# Swapping side chains in a nanobody against ribonuclease P protein component 4

Our target was ribonuclease P protein component 4 from Methanosarcina barkeri.

Target sequence: MSRIARKQQKNLIQAIAIQRMWRLFELAKSEYAEHPDRSERYVQLIRNISMRNRMSIPREIKNRICKHCYAFLVPGNNARYRLKDGYIVVSCQRCGKEMRYPYKKLK

Starting nanobody, numbered sequentially rather than by an antibody scheme: QLQLVESGGGLVQAGGSMRLSCAASGTISDFLMGWHRQAPGKQRELVAKIIFGSTAYDDSVKGRFTISRDNTKNTVYLQMNSLKVEDTAVYYCAALTLDRMEYDYWGQGTQVTVSS

This is the structural model for those sequences.
């Protein structure tokens, strides 16, 4: 396989993987109210795609996944959001750990 | 698509009080809601933010302004006390989505004019 062909195949594999992660994320959001267990499973599938392909999860998706226990974060349900000293502080109710997002960069 | 409509602005004397309202077209419980303002010739600046009852304020309004929300009415309020001429601006309601961490929705603004 030529160097150009290997590059084109890698680009296609990455595009398919990103597309799959986005579809699973939309499913996790849309199904949470009626089927929260399915939403958790969709998040695990997103992580599996990311690990198998050695790819970063898109930031928008990553912001809704607990960095510690990988729960699907649903504001006001299993995640508490607070403002503190220039940050949004997110407490995951499943594992009790916190994540911090600078709100001055939240434009 | 969330739509935001501000109301309650107008003319007030310095030292007076005014309450702004921001009515949302849908559920706001999982948004960070905020008030920004823009005075003539100045950049838009944050005034106050609220998410689930946690609040933050710009130093220039601390102790004078109070942000609050009523999720059953999908409405955010800004109670402004001890108003100063410097508070004269167009006040905008905004909503930040927590998955994007960006202000995606803005109201049209309501004018507040503080006279001496």
């Amino acid at each position: 396989m030529s160097r150009i062909a290997r590059k084109q195949q890698k680009n296609l594999i990455q595009a398919i993987a990103i597309q799959r992660m986005w579809r699973l994320f939309e499913l996790a959001k849309s199904e949470y109210a009626e089927h929260p267990d399915r939403s958790e499973r969709y998040v695990q599938l997103i992580r599996n795609i990311s690990m198998r392909n050695r790819m970063s999860i898109p930031r928008e998706i990553k912001n809704r996944i607990c960095k510690h226990c990988y729960a699907f974060l649903v504001p006001g349900n299993n995640a508490r959001y607070r403002l503190k000293d220039g940050y949004i502080v997110v407490s995951c109710q499943r594992c009790g750990k916190e994540m911090r997002y600078p709100y001055k960069k939240l434009k | 698509q969330l739509q935001l409509v501000e109301s309650g602005g107008g003319l007030v004397q310095a030292g007076g009080s005014m309450r702004l309202s921001c009515a949302a077209s849908g559920t706001i419980s999982d948004f960070l809601m905020g008030w920004h303002r823009q005075a003539p010739g100045k950049q838009r600046e944050l005034v106050a933010k609220i998410i689930f009852g946690s609040t933050a304020y710009d130093d220039s309004v601390k102790g004078r302004f109070t942000i609050s929300r009523d999720n059953t009415k999908n409405t955010v309020y800004l109670q402004m006390n001890s108003l100063k001429v410097e508070d004269t601006a167009v006040y905008y309601c905004a909503a930040l989505t927590l998955d994007r961490m960006e202000y995606d929705y803005w109201g049209q603004g309501t004018q507040v004019t503080v006279s001496s």

Every structure and every effect on binding that I describe came from a prediction model, and none was measured in a laboratory.

## D99Q/M101L

When D99Q/M101L was applied to the binder, predicted binding went down. In the binder's CDR3 loop, Asp99 had formed a salt bridge with target Lys29. Neutral Gln99 lost that bridge, though its backbone still hydrogen-bonded to target Asn63. Leu101, like the methionine before it, lay against target Tyr101, and it also reached Asn63. The lost charge was a plausible cause, but the swaps came together. The starting nanobody remained the parent sequence, the one on which the next design was built.

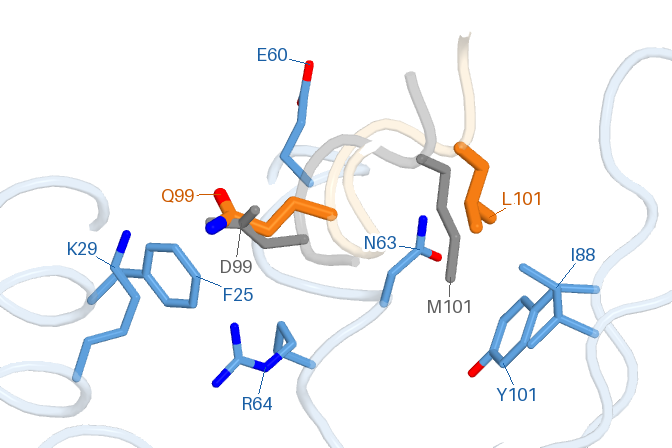
D99Q/M101L near target Lys29, Asn63 and Tyr101, with old side chains in gray, new ones in orange and target residues in blue. Only one of the repeated predictions is pictured each time, with dashes for its possible hydrogen bonds; the discussion ignores those that don't recur across predictions.

## L96V

The L96V variant was predicted to bind far less tightly than the parent sequence, and it was dropped. Leu96, in CDR3, had made no steady contact with the target, yet with valine there the binder could not be placed reliably. The contacts did not explain this; perhaps leucine helped to shape the loop.

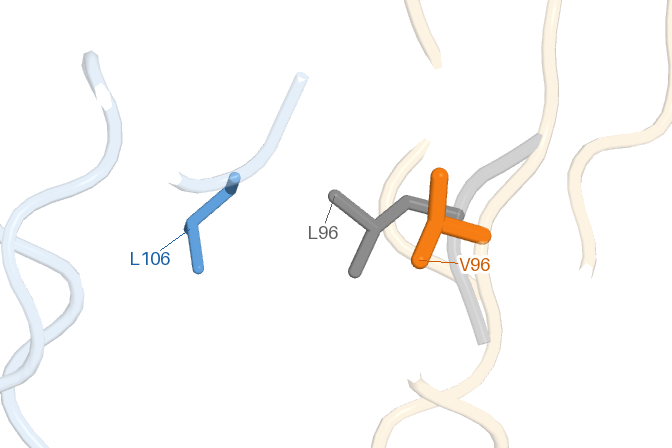
L96V laid onto the earlier design's pose, with target Leu106.

## I51M/Y103W

Modeling suggested that, upon I51M/Y103W, the binder lost affinity. In CDR2, Met51 kept isoleucine's contacts with target Tyr81, Arg82 and Leu83 and added Ile88. In CDR3, Trp103 gained a hydrogen bond to the backbone of target Lys104. However, binder Leu32, Lys49 and Ser54 lost touch with target Ile88, Tyr103 and Arg82, respectively. The new side chains may have made room at their neighbors' expense, and neither was kept.

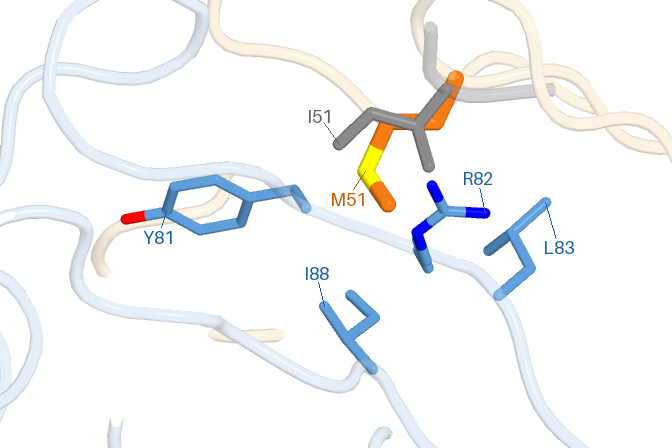
I51M beside target Tyr81, Arg82, Leu83 and Ile88.

## R100N/Y103Q

With R100N/Y103Q in CDR3, computed binding fell sharply, so the parent sequence stayed. Binder Arg100 had formed a salt bridge with target Glu60, and binder Tyr103 had grazed target Leu106. The variant had no dependable binding geometry, which left open whether the missing charge, the missing ring or both mattered.

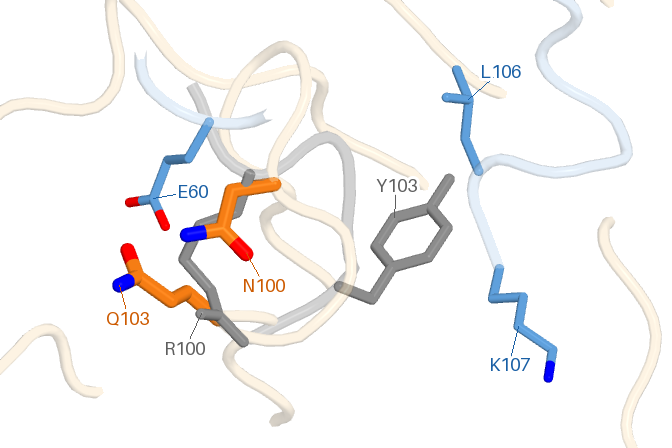
R100N/Y103Q laid onto the earlier design's pose, with target Glu60, Leu106 and Lys107.

## I51V/F52D

The I51V/F52D complex was predicted to be tighter than that of the parent sequence. In CDR2, the smaller Val51 still met target Tyr81, Arg82 and Leu83. Phe52 had rested on target Pro75, Gly76 and Tyr81, whereas Asp52 lay along Arg80 and Tyr81 and hydrogen-bonded to the Tyr81 backbone.

An accessible strand backbone beside an arginine plausibly suited a small, acidic side chain, although neither swap was tested alone. This design became the parent sequence.

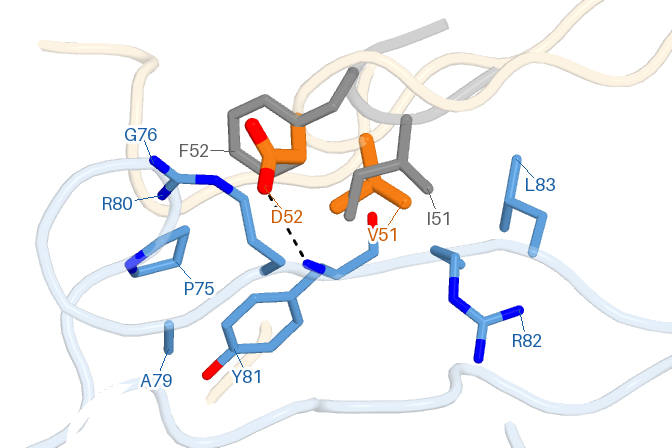
I51V/F52D with target Pro75, Gly76, Arg80, Tyr81 and Leu83.

## L98I

Modeling suggested that L98I cost the binder a great deal of affinity, and leucine stayed. Either side chain at this CDR3 position sat against target Pro75 and Tyr81, and the backbone of binder Arg100 even gained a hydrogen bond to target Arg59. The contacts offered no explanation, though isoleucine's branch next to the backbone may have strained the loop.

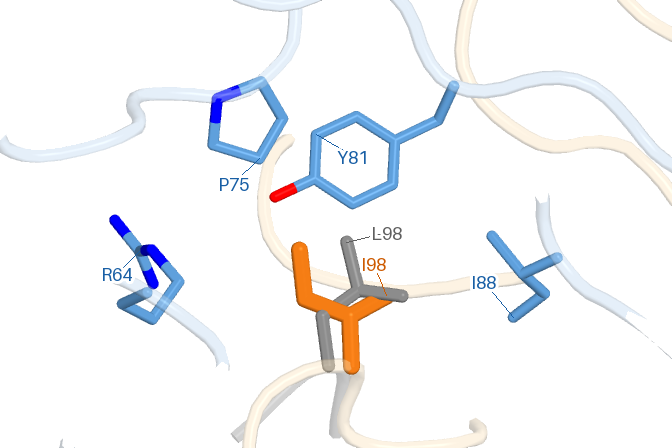
L98I among target Arg64, Pro75, Tyr81 and Ile88.

## D99L

When D99L was applied, predicted binding dropped steeply. In the parent sequence, binder Asp99 now formed salt bridges with target Lys29 and Arg64. Leucine is similar in shape but uncharged, and presumably left those basic residues without a partner. No convincing complex emerged, and the swap was discarded.

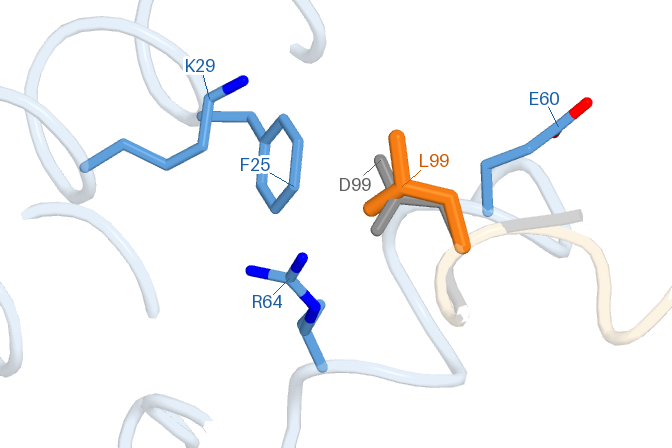
D99L with target Phe25, Lys29, Glu60 and Arg64.

## D99S/Y103R

The D99S/Y103R variant was expected to bind much less tightly than the parent sequence, and its position on the target was uncertain. Serine could not supply the charge of binder Asp99, while arginine replaced the binder tyrosine that had leaned on target Leu106. Either change could have done the damage, and neither went forward.

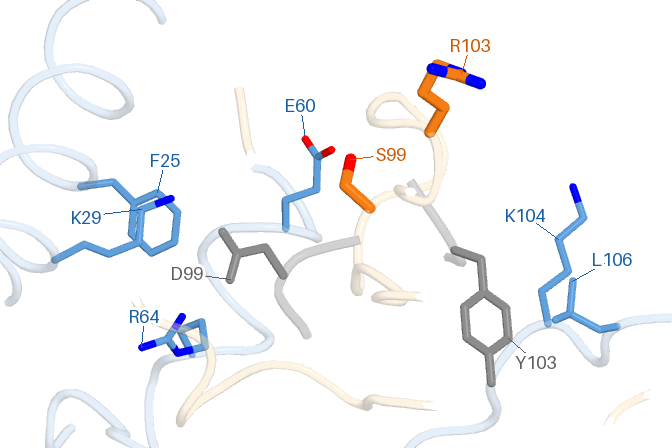
D99S/Y103R laid onto the earlier design's pose, with target Lys29, Arg64, Lys104 and Leu106.

## M101L

Modeling suggested that, upon M101L alone, the binder gained affinity. Its Met101 had by now been touching target Ile88, Tyr101 and Tyr103. Of these, Leu101 kept only Tyr101, while binder Ala56 came against target Leu83. The contacts gave no clear reason for the gain, but a less flexible hydrophobic side chain may have been easier to hold in place.

This design became the parent sequence. It also pointed to D99Q as the likelier liability in the first design.

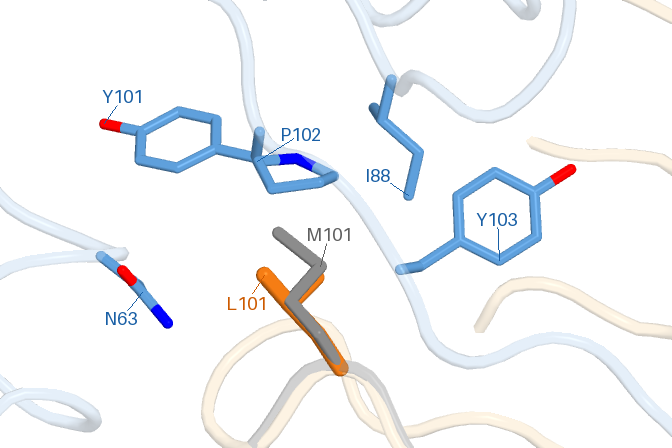
M101L near target Asn63, Ile88, Tyr101 and Tyr103.

## S29I/V51L

Once S29I/V51L was introduced, computed binding went far down. In CDR1, Ile29 only brushed target Pro75, as serine had. Leu51 kept target Tyr81 and Leu83 and reached Ile88, but binder Ala56 and Tyr103 lost target Leu83 and Leu106, respectively. Leucine may have crowded the target strand, though this design could not separate the swaps. The pair was set aside.

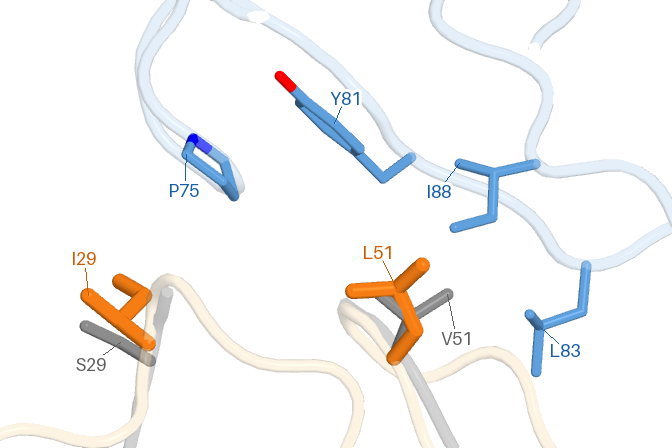
S29I/V51L with target Pro75, Tyr81, Leu83 and Ile88.

## V51T

The V51T complex was predicted to be far weaker than that of the parent sequence, and no trustworthy arrangement was found. Threonine is nearly valine's shape, with a hydroxyl in place of a methyl. Because binder Val51 had nestled against target Tyr81 and Leu83, the likely cost was burying a polar group on a hydrophobic surface. Valine stayed.

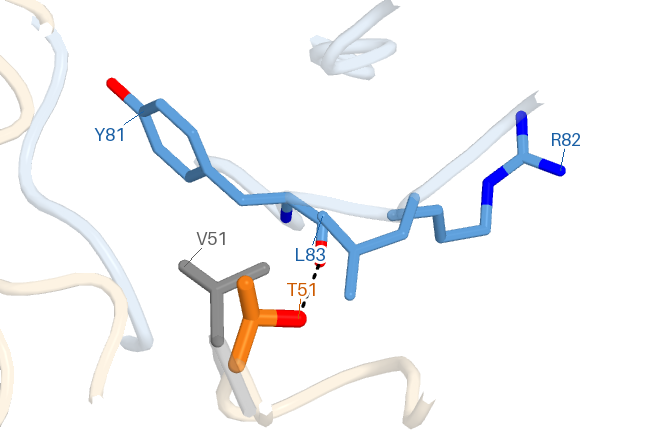
V51T beside target Tyr81, Arg82 and Leu83.

## T97S

Modeling suggested that, upon T97S, the binder retained about the same affinity. Neither threonine nor serine at this CDR3 position touched the target consistently, and binder Ala56 left target Leu83 at no evident cost. The parent sequence was unchanged.

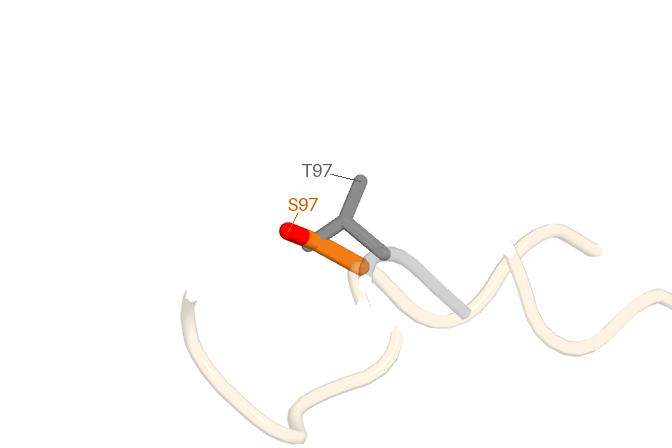
T97S, with no target residue near enough to be drawn.

## S29M

When S29M was applied to CDR1, predicted binding went down, and the swap was not kept. Met29 only skimmed target Pro75 and Gly76, while target Leu83 gained binder Leu32 and lost binder Ala56. The long, flexible side chain apparently found too little surface to settle on.

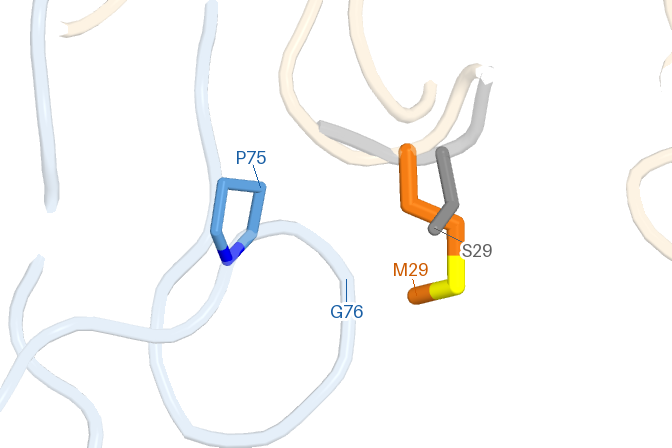
S29M next to target Pro75 and Gly76.

## S29F/L101V

The S29F/L101V variant was computed to bind far less tightly than the parent sequence. Binder Phe29 did rest on target Pro75, but Val101 lost target Tyr101 and merely grazed Lys104. The whole binder shifted, taking its Leu98 off target Pro75 and its Asp99 off target Phe25. The bulky ring, the shorter valine or both could have moved it, and the design was dropped.

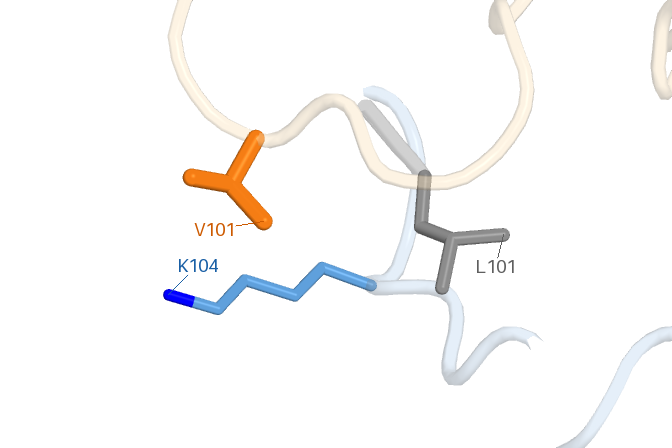
L101V near target Lys104, with the old binder laid onto the new pose.

## D99Q

Modeling suggested that, upon D99Q alone, the binder lost much of its affinity. Gln99 still touched target Phe25, Glu60 and Arg64 and kept its backbone hydrogen bond to Asn63, but the salt bridges to Lys29 and Arg64 were gone. With so much else preserved, this was the clearest sign that the site favored a negative charge. Aspartate stayed.

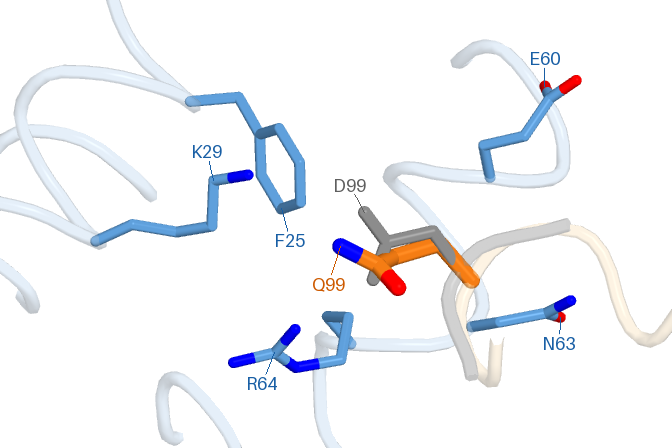
D99Q among target Phe25, Lys29, Glu60, Asn63 and Arg64.

## S29I/T97S

With S29I/T97S applied, predicted binding went up. Binder Ile29 now sat against target Pro75, while Ser97 made no lasting contact. Binder Leu32 took over from Ala56 at target Leu83, and binder Leu101 reached target Tyr103.

Since T97S alone had been about neutral, isoleucine meeting the nonpolar proline ring was the likelier source of the gain, possibly with help from Ser97. That also cast suspicion on V51L in the earlier pairing with S29I. This design became the parent sequence.

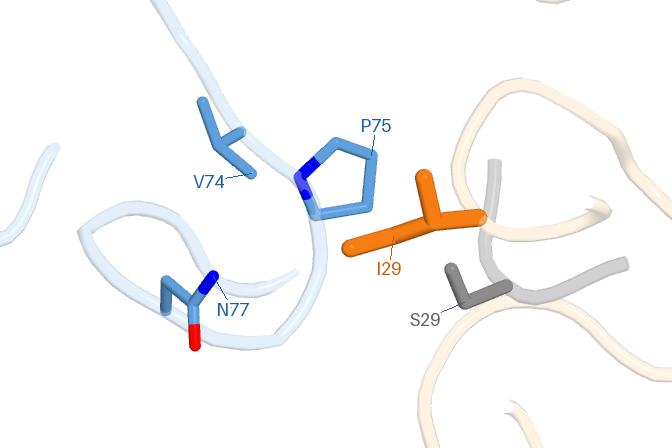
S29I beside target Val74, Pro75 and Asn77.

## L101I

The L101I complex was predicted to be much weaker than that of the parent sequence, so leucine stayed. Binder Ile101 still contacted target Tyr101 and Tyr103, but lost the backbone-to-backbone hydrogen bond with target Lys104. Target Leu106 also gained binder Ala94 and Leu96 while losing binder Tyr103. Branching next to the backbone may have disturbed the loop, an idea that also fitted the design containing Val101.

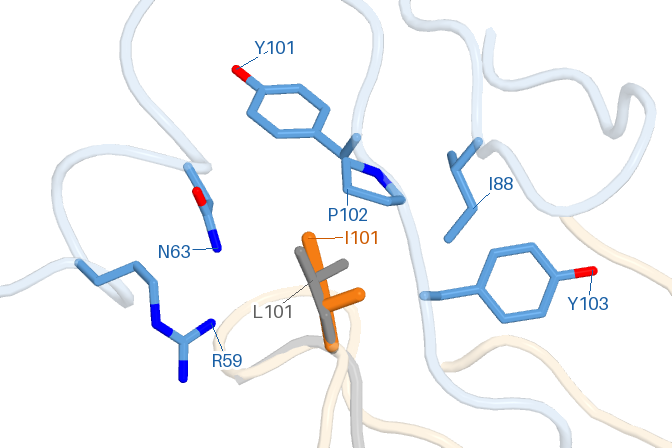
L101I with target Asn63, Ile88, Tyr101 and Tyr103.

## S29I/I51V/F52D/T97S/M101L

The best design overall carried S29I/I51V/F52D/T97S/M101L. It was predicted to bind far better than the starting nanobody, and its interface was modeled with confidence.

Final sequence: QLQLVESGGGLVQAGGSMRLSCAASGTIIDFLMGWHRQAPGKQRELVAKIVDGSTAYDDSVKGRFTISRDNTKNTVYLQMNSLKVEDTAVYYCAALSLDRLEYDYWGQGTQVTVSS

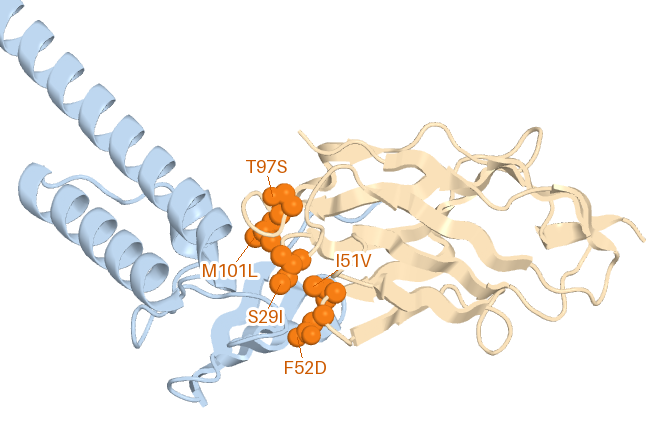
The whole final complex, with the target in pale blue, the binder in pale orange and the side chains changed from the start as orange spheres.

## What the predictions favored

Let me close with what this target seemed to want. At its helices, the predictions favored aspartate at binder position 99, paired with target Lys29 and Arg64. Binder Arg100 stayed beside target Glu60, although its own contribution was never isolated.

Along the target strand holding Tyr81 and Leu83, they favored a small, nonpolar Val51 together with Asp52, which, like binder Ser54, hydrogen-bonded to the target backbone. Around target Pro75 they favored the aliphatic Ile29 and Leu98. Against target Tyr101 and Tyr103 they favored binder Leu101, with its backbone bonded to that of target Lys104.

The changes to avoid in the binder were removing the charge at 99, putting a hydroxyl or probably a longer side chain at 51, and placing methionine at 29. Designs that replaced binder Tyr103 also fared worse, though always alongside another swap. Finally, the predictions disfavored trading leucine at 96, 98 or 101 for a side chain branched next to the backbone: such swaps looked conservative, yet each came with a large loss of predicted binding.